Mutating a nanobody against a DUF3301 protein

The target is a DUF3301 domain-containing protein from Eubacteriales, or possibly one domain of it: MEWLGLVALMLLLLHAAYPGRVRRLEAQVRRLQRAQQGEADMARLIQELVGRACELSVEDAYQLTGRPTLACTVLDADDEWVKVRYADRKGRTAVKLLRIEKIGEVTLPDAPAGGA

The starting binder is a 125-residue nanobody: QVQLVETGGGLVQAGGSLRLSCAASGRISSDFAMAWFRQAPGTEREFVALITFFGSTFYADSVKGRFVISRDNDKNMAYLQMNSLKSEDTAIYYCGAIDVDNDDFDLDDESQYYWGQGTQVTVSS

Modelled complex:
Amino acid sequence: MEWLGLVALMLLLLHAAYPGRVRRLEAQVRRLQRAQQGEADMARLIQELVGRACELSVEDAYQLTGRPTLACTVLDADDEWVKVRYADRKGRTAVKLLRIEKIGEVTLPDAPAGGA
Amino acid sequence: QVQLVETGGGLVQAGGSLRLSCAASGRISSDFAMAWFRQAPGTEREFVALITFFGSTFYADSVKGRFVISRDNDKNMAYLQMNSLKSEDTAIYYCGAIDVDNDDFDLDDESQYYWGQGTQVTVSS
């Protein structure tokens, strides 16, 4: 019964490959969970910045402002979107909604010297 | 390609409530935001509220705490519950829809929205 040996061999090969696939899937799930955690941390940070000026690293900052970052004031935010006020290339104020997942970094301006 | 129809406008006494509805139809992306703007005579169109497809909400400071935006994605409907109405809320209310497949948009850029015809809200004292 040669076909029983082939079936047994295929089952063994599937079992041998199965732990590797599970480990790869687990690693991918952990990467996605870390990405989601990073977005949650960024969203929490931005929500604490409501009312404050900051600079946001966004892909189209130069097109929008003529500078490599988006200098803005945070007006409101939730877990997915941030509402900011910024100055466009002509110096006119505008209000923009940005997806938080597309923000790379947040930079705060230097703290003012005391009383200066 | 997108059609928006506002309903629910009318006359209401100050302190009262009113609910506006907006029905969207046509070719809309699955990730679109819906918004309400208003315009009183002699003024520019003013942002009131916005709701994203997944339920993020944003309000103008003048209406925050009094107005509630909501949506029904199955019906492509947006609603604006207006409570504690004041005479300064008197305006034509416009429904807007914007495709947010892009990662950002200017809230007050009227050219990015599809617009309805508007519905009059009048708040009497």
């Amino acid at each position: 019964m040669e076909w029983l040996g082939l079936v047994a061999l295929m089952l063994l090969l599937l079992h041998a490959a199965y732990p590797g696939r599970v480990r790869r899937l687990e690693a991918q799930v952990r990467r996605l969970q870390r990405a989601q955690q990073g977005e949650a941390d960024m969203a929490r940070l931005i929500q604490e910045l409501v009312g404050r000026a900051c600079e946001l690293s966004v892909e189209d900052a130069y097109q929008l402002t003529g500078r490599p970052t988006l200098a803005c004031t945070v007006l409101d935010a939730d877990d997915e979107w941030v509402k900011v006020r910024y100055a466009d290339r002509k110096g006119r104020t505008a209000v923009k909604l940005l997806r938080i997942e597309k923000i790379g970094e947040v930079t705060l301006p230097d703290a003012p010297a005391g009383g200066a | 390609q997108v059609q928006l129809v506002e309903t629910g406008g009318g006359l209401v006494q100050a302190g009262g409530s009113l609910r506006l509805s907006c029905a969207a139809s046509g070719r809309i992306s699955s990730d679109f935001a819906m918004a309400w703007f208003r315009q009183a005579p002699g003024t520019e169109r003013e942002f009131v509220a916005l709701i994203t497809f997944f339920g993020s909400t944003f309000y103008a400071d003048s209406v925050k705490g009094r107005f509630v935006i909501s949506r029904d994605n199955d019906k492509n409907m947006a609603y604006l519950q207006m409570n504690s109405l004041k005479s300064e809320d008197t305006a034509i209310y416009y429904c807007g829809a914007i495709d947010v497949d892009n990662d950002d948009f200017d809230l007050d850029d009227e050219s990015q929205y599809y617009w309805g015809q508007g519905t009059q809200v009048t708040v009497s004292s």

The site lies mostly on the target's strands, where W81 and L97 sit among charged residues such as D76, D78, K83, K96 and R99. The nanobody meets it mainly with its CDR2 and CDR3 loops. Numbering is sequential along each chain, with no antibody scheme. All structures and outcomes here are computed, and experiments might disagree. Each trial builds on the current lead, the best design so far.

The first trial is S56G, at a CDR2 serine that hydrogen-bonds to target D78. What it does to predicted binding is essentially nothing, so the starting design stays the current lead. Glycine only grazes D78, which suggests the hydrogen bond is dispensable.

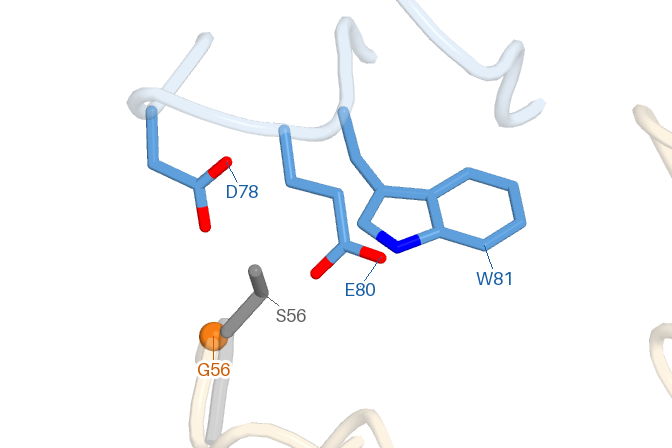
S56G beside target D78, E80 and W81, with the old side chain gray, the new one orange and target residues blue. Throughout, dashed lines are the polar contacts of just the one model drawn; only those that persist from model to model count as bonds in the text.

F58I changes a CDR2 phenylalanine that rests against target D76, W81, K83 and L97. In the prediction, it appears to compromise binding severely. The variant cannot be placed reliably on the target. A smaller, branched side chain probably cannot cover the surface that the flat ring does.

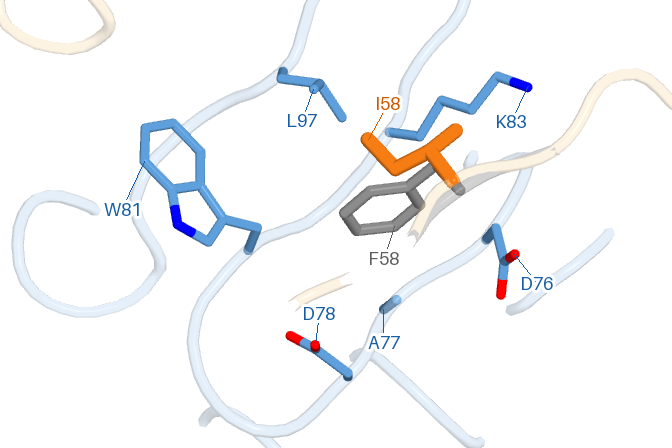
F58I overlaid on the earlier pose, near target D76, W81, K83 and L97.

Y59R replaces a CDR2 tyrosine whose backbone hydrogen-bonds to target K83. Here is the call: predicted binding is down. Arginine hardly reaches K83, and the binder's framework K64 loses its salt bridge to target D76. The tyrosine may help position this edge of the interface.

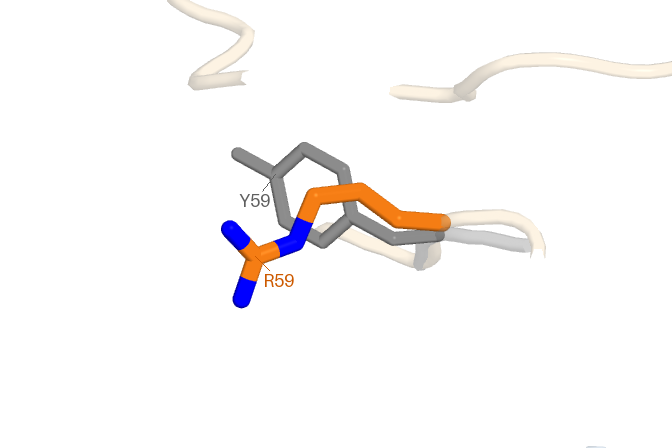
Y59R, with no target residue near enough to draw.

F54K/F58W changes two CDR2 phenylalanines, one skimming target E80 and the other covering target D76, W81, K83 and L97. The pair does essentially nothing to modelled binding and is set aside. The lysine still only skims E80, while tryptophan keeps the old ring's partners and adds target A77 and D78. A larger aromatic seems to fit, at least in this pairing.

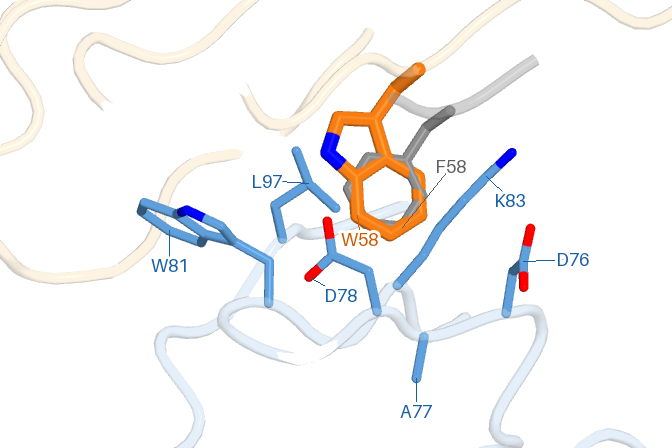
F58W among target D76, A77, D78, W81, K83 and L97.

F58T/D106W replaces the same ring and a CDR3 aspartate, which lies against target Y86, hydrogen-bonds to it and forms a salt bridge with target K96. As computed, the pair appears to weaken binding greatly. No dependable pose emerges. Losing either set of contacts could be responsible.

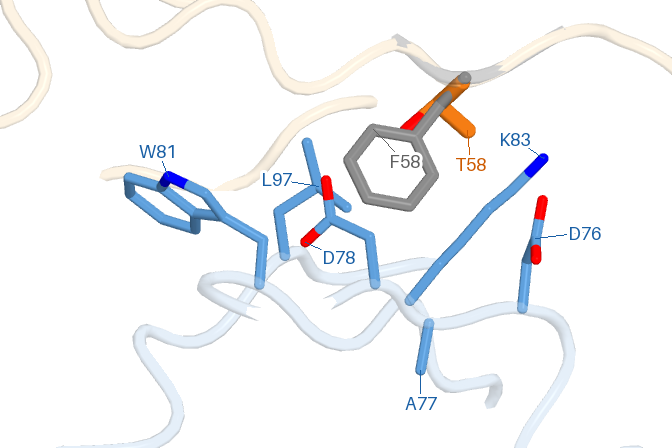
F58T overlaid on the earlier pose, near target W81, K83 and L97.

D104S changes a CDR3 aspartate that touches target K96 and L98, pairing with the charge of K96 while sitting near the like charge of target D60. The call is that predicted binding is flat, and the aspartate stays. Serine keeps the packing but loses the salt bridge, and binder V100 loses its backbone hydrogen bond to target R99. Relief from repulsion may offset those losses.

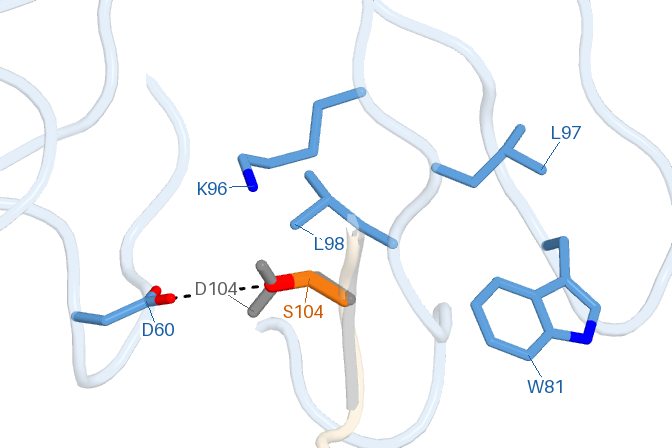
D104S near target D60, K96 and L98.

F54G/V100T alters the CDR2 residue skimming target E80 and a CDR3 valine that touches target W81 and makes a backbone hydrogen bond to target R99. What this variant does to predicted binding is improve it, and it becomes the current lead. Both positions keep the same contacts, so these do not explain the gain, and neither mutation can take the credit alone.

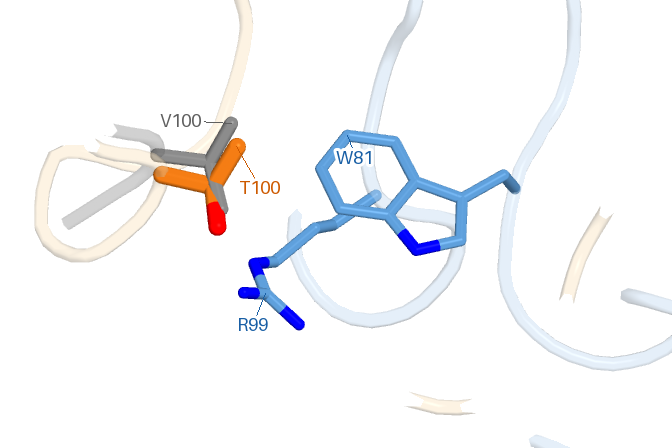
V100T beside target W81 and R99.

F105E replaces a CDR3 phenylalanine that nestles against target W81 and L97 and shares a backbone hydrogen bond with L97. In the prediction, binding appears to suffer badly, and the binder has no reliable placement. The likely cause is that a charge now faces a hydrophobic patch that the ring had covered.

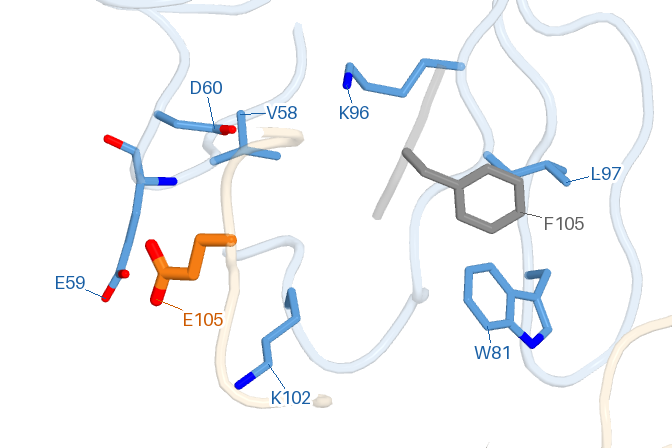
F105E overlaid on the earlier pose, near target D60, W81 and L97.

F58H/D103M changes the CDR2 ring over target D76, W81, K83 and L97, along with a CDR3 aspartate. In the current lead, that aspartate touches target R99 and K102, forms a salt bridge with R99 and sits near the like charge of target E101. Here is the call: modelled binding is down. Histidine keeps only L97, and methionine merely brushes target W81, R99 and K102. Binder L50 loses target L97, and binder D104 lets go of target K96 while gaining a hydrogen bond to the R99 backbone. Binder D31 also ends up near the like charge of target E80. Thinner packing is a plausible cause, though the two mutations cannot be separated.

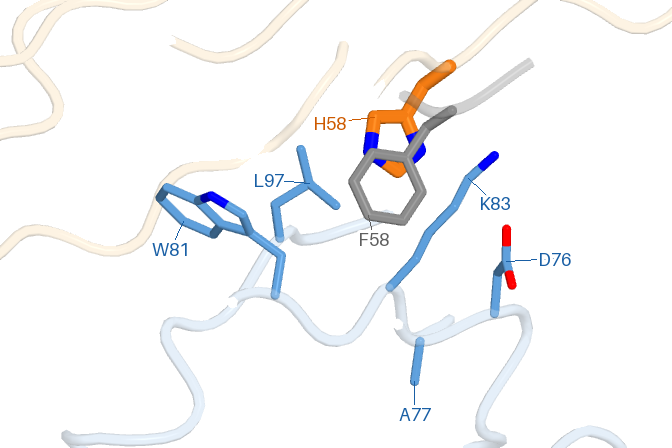
F58H near target D76, W81, K83 and L97.

S56V replaces the serine that bonds to target D78 and, in the current lead, also touches target W81. Its effect on predicted binding is a large reduction, with no trustworthy pose. Since glycine is tolerated in the starting design, valine's branched, nonpolar bulk is a likelier problem than the missing hydrogen bond alone.

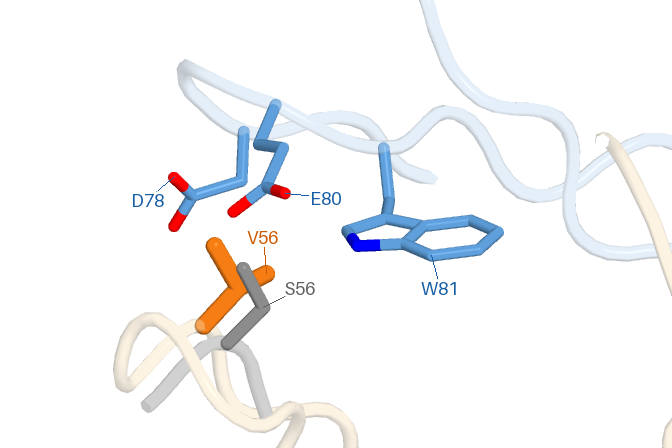
S56V beside target D78, E80 and W81.

T52F/D103W changes a CDR2 threonine touching target W81 and the aspartate beside target R99 and K102. As modelled, the pair appears neutral for binding and is not kept. Phenylalanine reaches target L97 as well as W81, but binder L107 loses its contact with L97. Tryptophan lies against R99 and K102, with a backbone hydrogen bond to R99 in place of the salt bridge. The gains and losses may cancel.

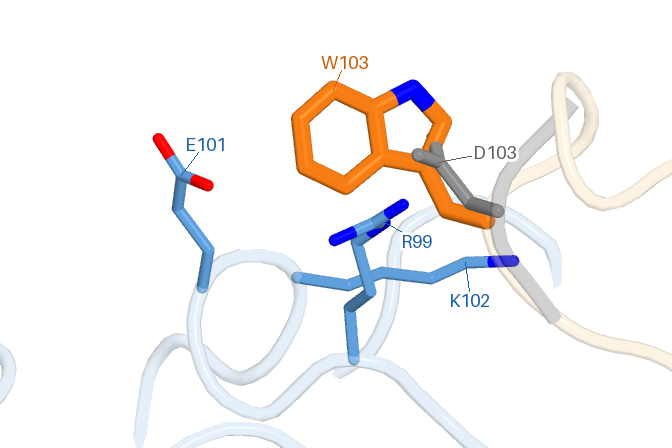
D103W beside target R99, E101 and K102.

F58E puts an acid in place of the ring that spans target D76, W81, K83 and L97. The call is that predicted binding is far down. Glutamate touches K83 and L97 and forms a salt bridge with K83, but it sits close to the negative D76. The pose shifts, and binder L50 comes away from L97. A new charge pair seems a poor substitute for broad aromatic packing.

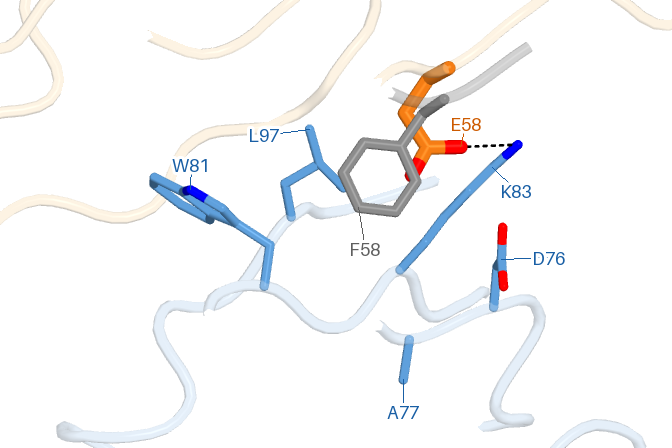
F58E near target D76, W81, K83 and L97.

D104P replaces the aspartate that touches target K96 and L98 and forms a salt bridge with K96. What it does to computed binding is reduce it sharply. Proline contacts target D60, K96 and L98. Binder D103 gains a hydrogen bond to the backbone of target R99, while binder D106 stops packing against target Y86. Serine gives up the same salt bridge at no apparent cost, so proline's rigid backbone probably strains the loop.

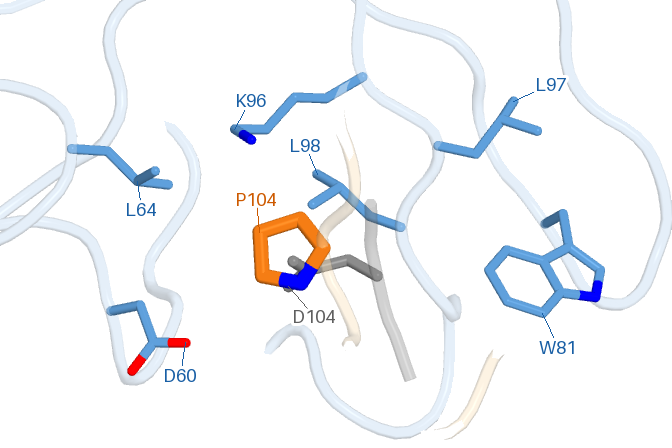
D104P near target D60, K96 and L98.

S56T adds a methyl group to the serine next to target D78 and W81. In the prediction, it appears to compromise binding. Threonine keeps the hydrogen bond and presses against both residues, so lost contacts are not the explanation. Branching may crowd this spot, with the retained hydroxyl perhaps making threonine less costly than valine.

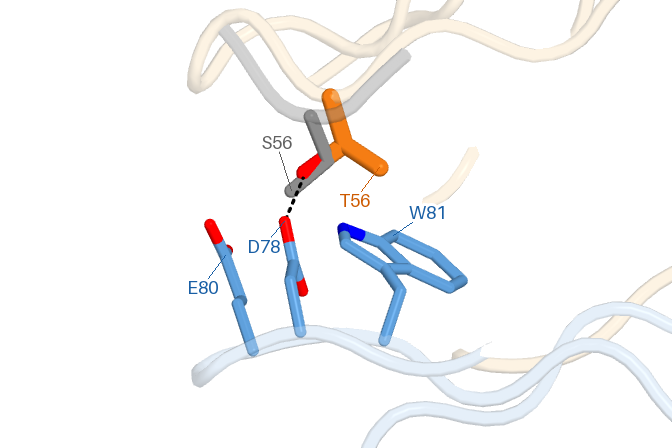
S56T beside target D78, E80 and W81.

F58S/L107D changes the CDR2 ring on target W81 and L97, and a CDR3 leucine that touches target V95 and L97 and bonds backbone to backbone with V95. Here is the call: predicted binding is down steeply. No pose is convincing. Both mutations remove hydrophobic bulk around L97, and either could account for the drop.

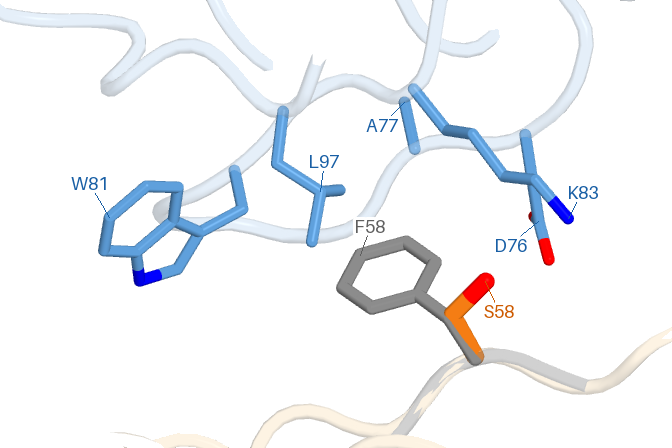
F58S overlaid on the earlier pose, near target W81, K83 and L97.

D103G removes the side chain that pairs with target R99, touches target K102 and lies near target E101. Its effect on predicted binding is an improvement, and the variant becomes the current lead. Glycine gives up the salt bridge and makes a backbone-to-backbone hydrogen bond with R99. The tryptophan variant makes that bond too without a net gain, so glycine's flexibility may also matter, along with relief from the charge of E101.

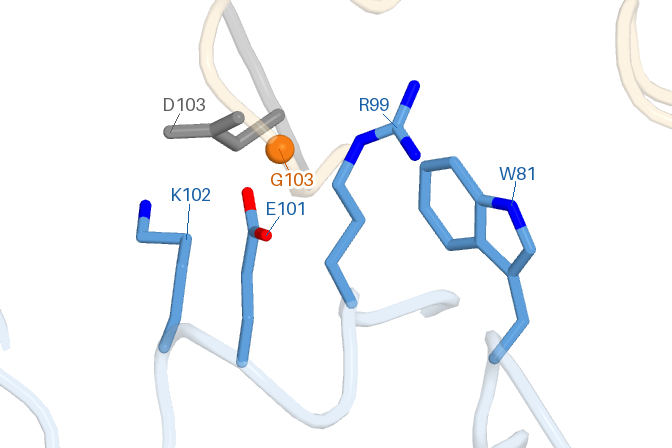
D103G near target W81, R99, E101 and K102.

L107F enlarges the leucine that lies on target V95 and L97 and bonds to the V95 backbone. As computed, it appears to damage binding heavily. Phenylalanine touches both residues and target K83, but the backbone bond is gone. Binder D106 also loses its packing against target Y86, although binder T100 regains a backbone hydrogen bond to target R99. The larger ring probably pushes this part of CDR3 off the target strand.

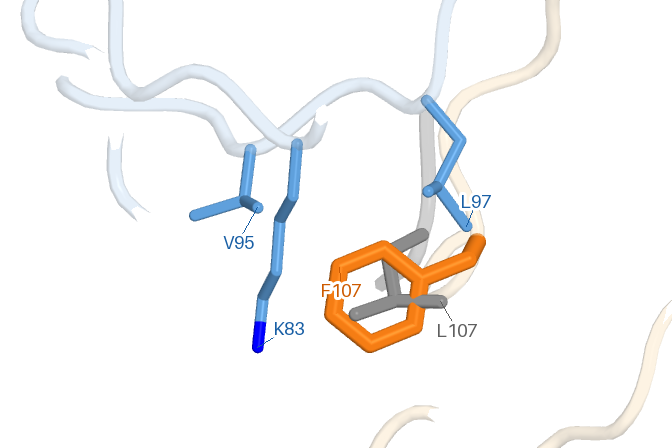
L107F beside target K83, V95 and L97.

The best design overall carries F54G/V100T/D103G. It is predicted to bind far better than the starting nanobody, with moderate confidence in the modelled interface. Its sequence is: QVQLVETGGGLVQAGGSLRLSCAASGRISSDFAMAWFRQAPGTEREFVALITFGGSTFYADSVKGRFVISRDNDKNMAYLQMNSLKSEDTAIYYCGAIDTDNGDFDLDDESQYYWGQGTQVTVSS

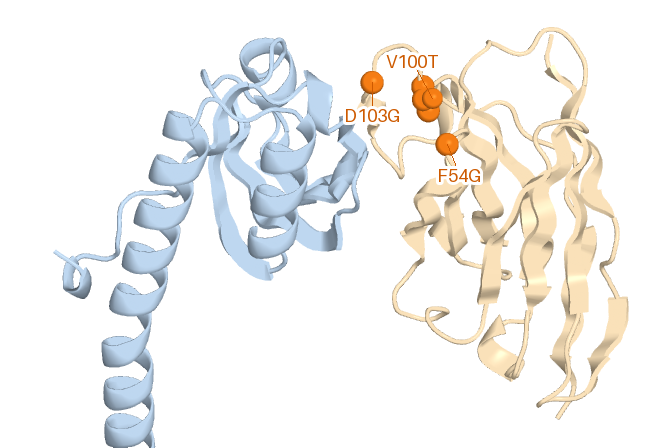
The final complex, with the target pale blue, the binder pale orange and side chains that differ from the start as orange spheres.

The predictions favor a binder that covers target W81 and L97 with aromatic rings at positions 58 and 105, supported by binder L50, T52 and T100. Phenylalanine serves at both, and tryptophan looks tolerable at 58. They also favor a CDR3 whose backbone bonds to target R99, L97 and V95, through glycine at 103, phenylalanine at 105 and leucine at 107. Glycine at 54 and threonine at 100 are favored as a pair. Around this core, binder D31, D104 and D106 meet the target's positive charges, though serine can stand in at 104.

Binder position 56 does best when small, as serine or glycine. The predictions argue against branching there, smaller or charged replacements at 58, an acid at 105, proline at 104 and phenylalanine at 107.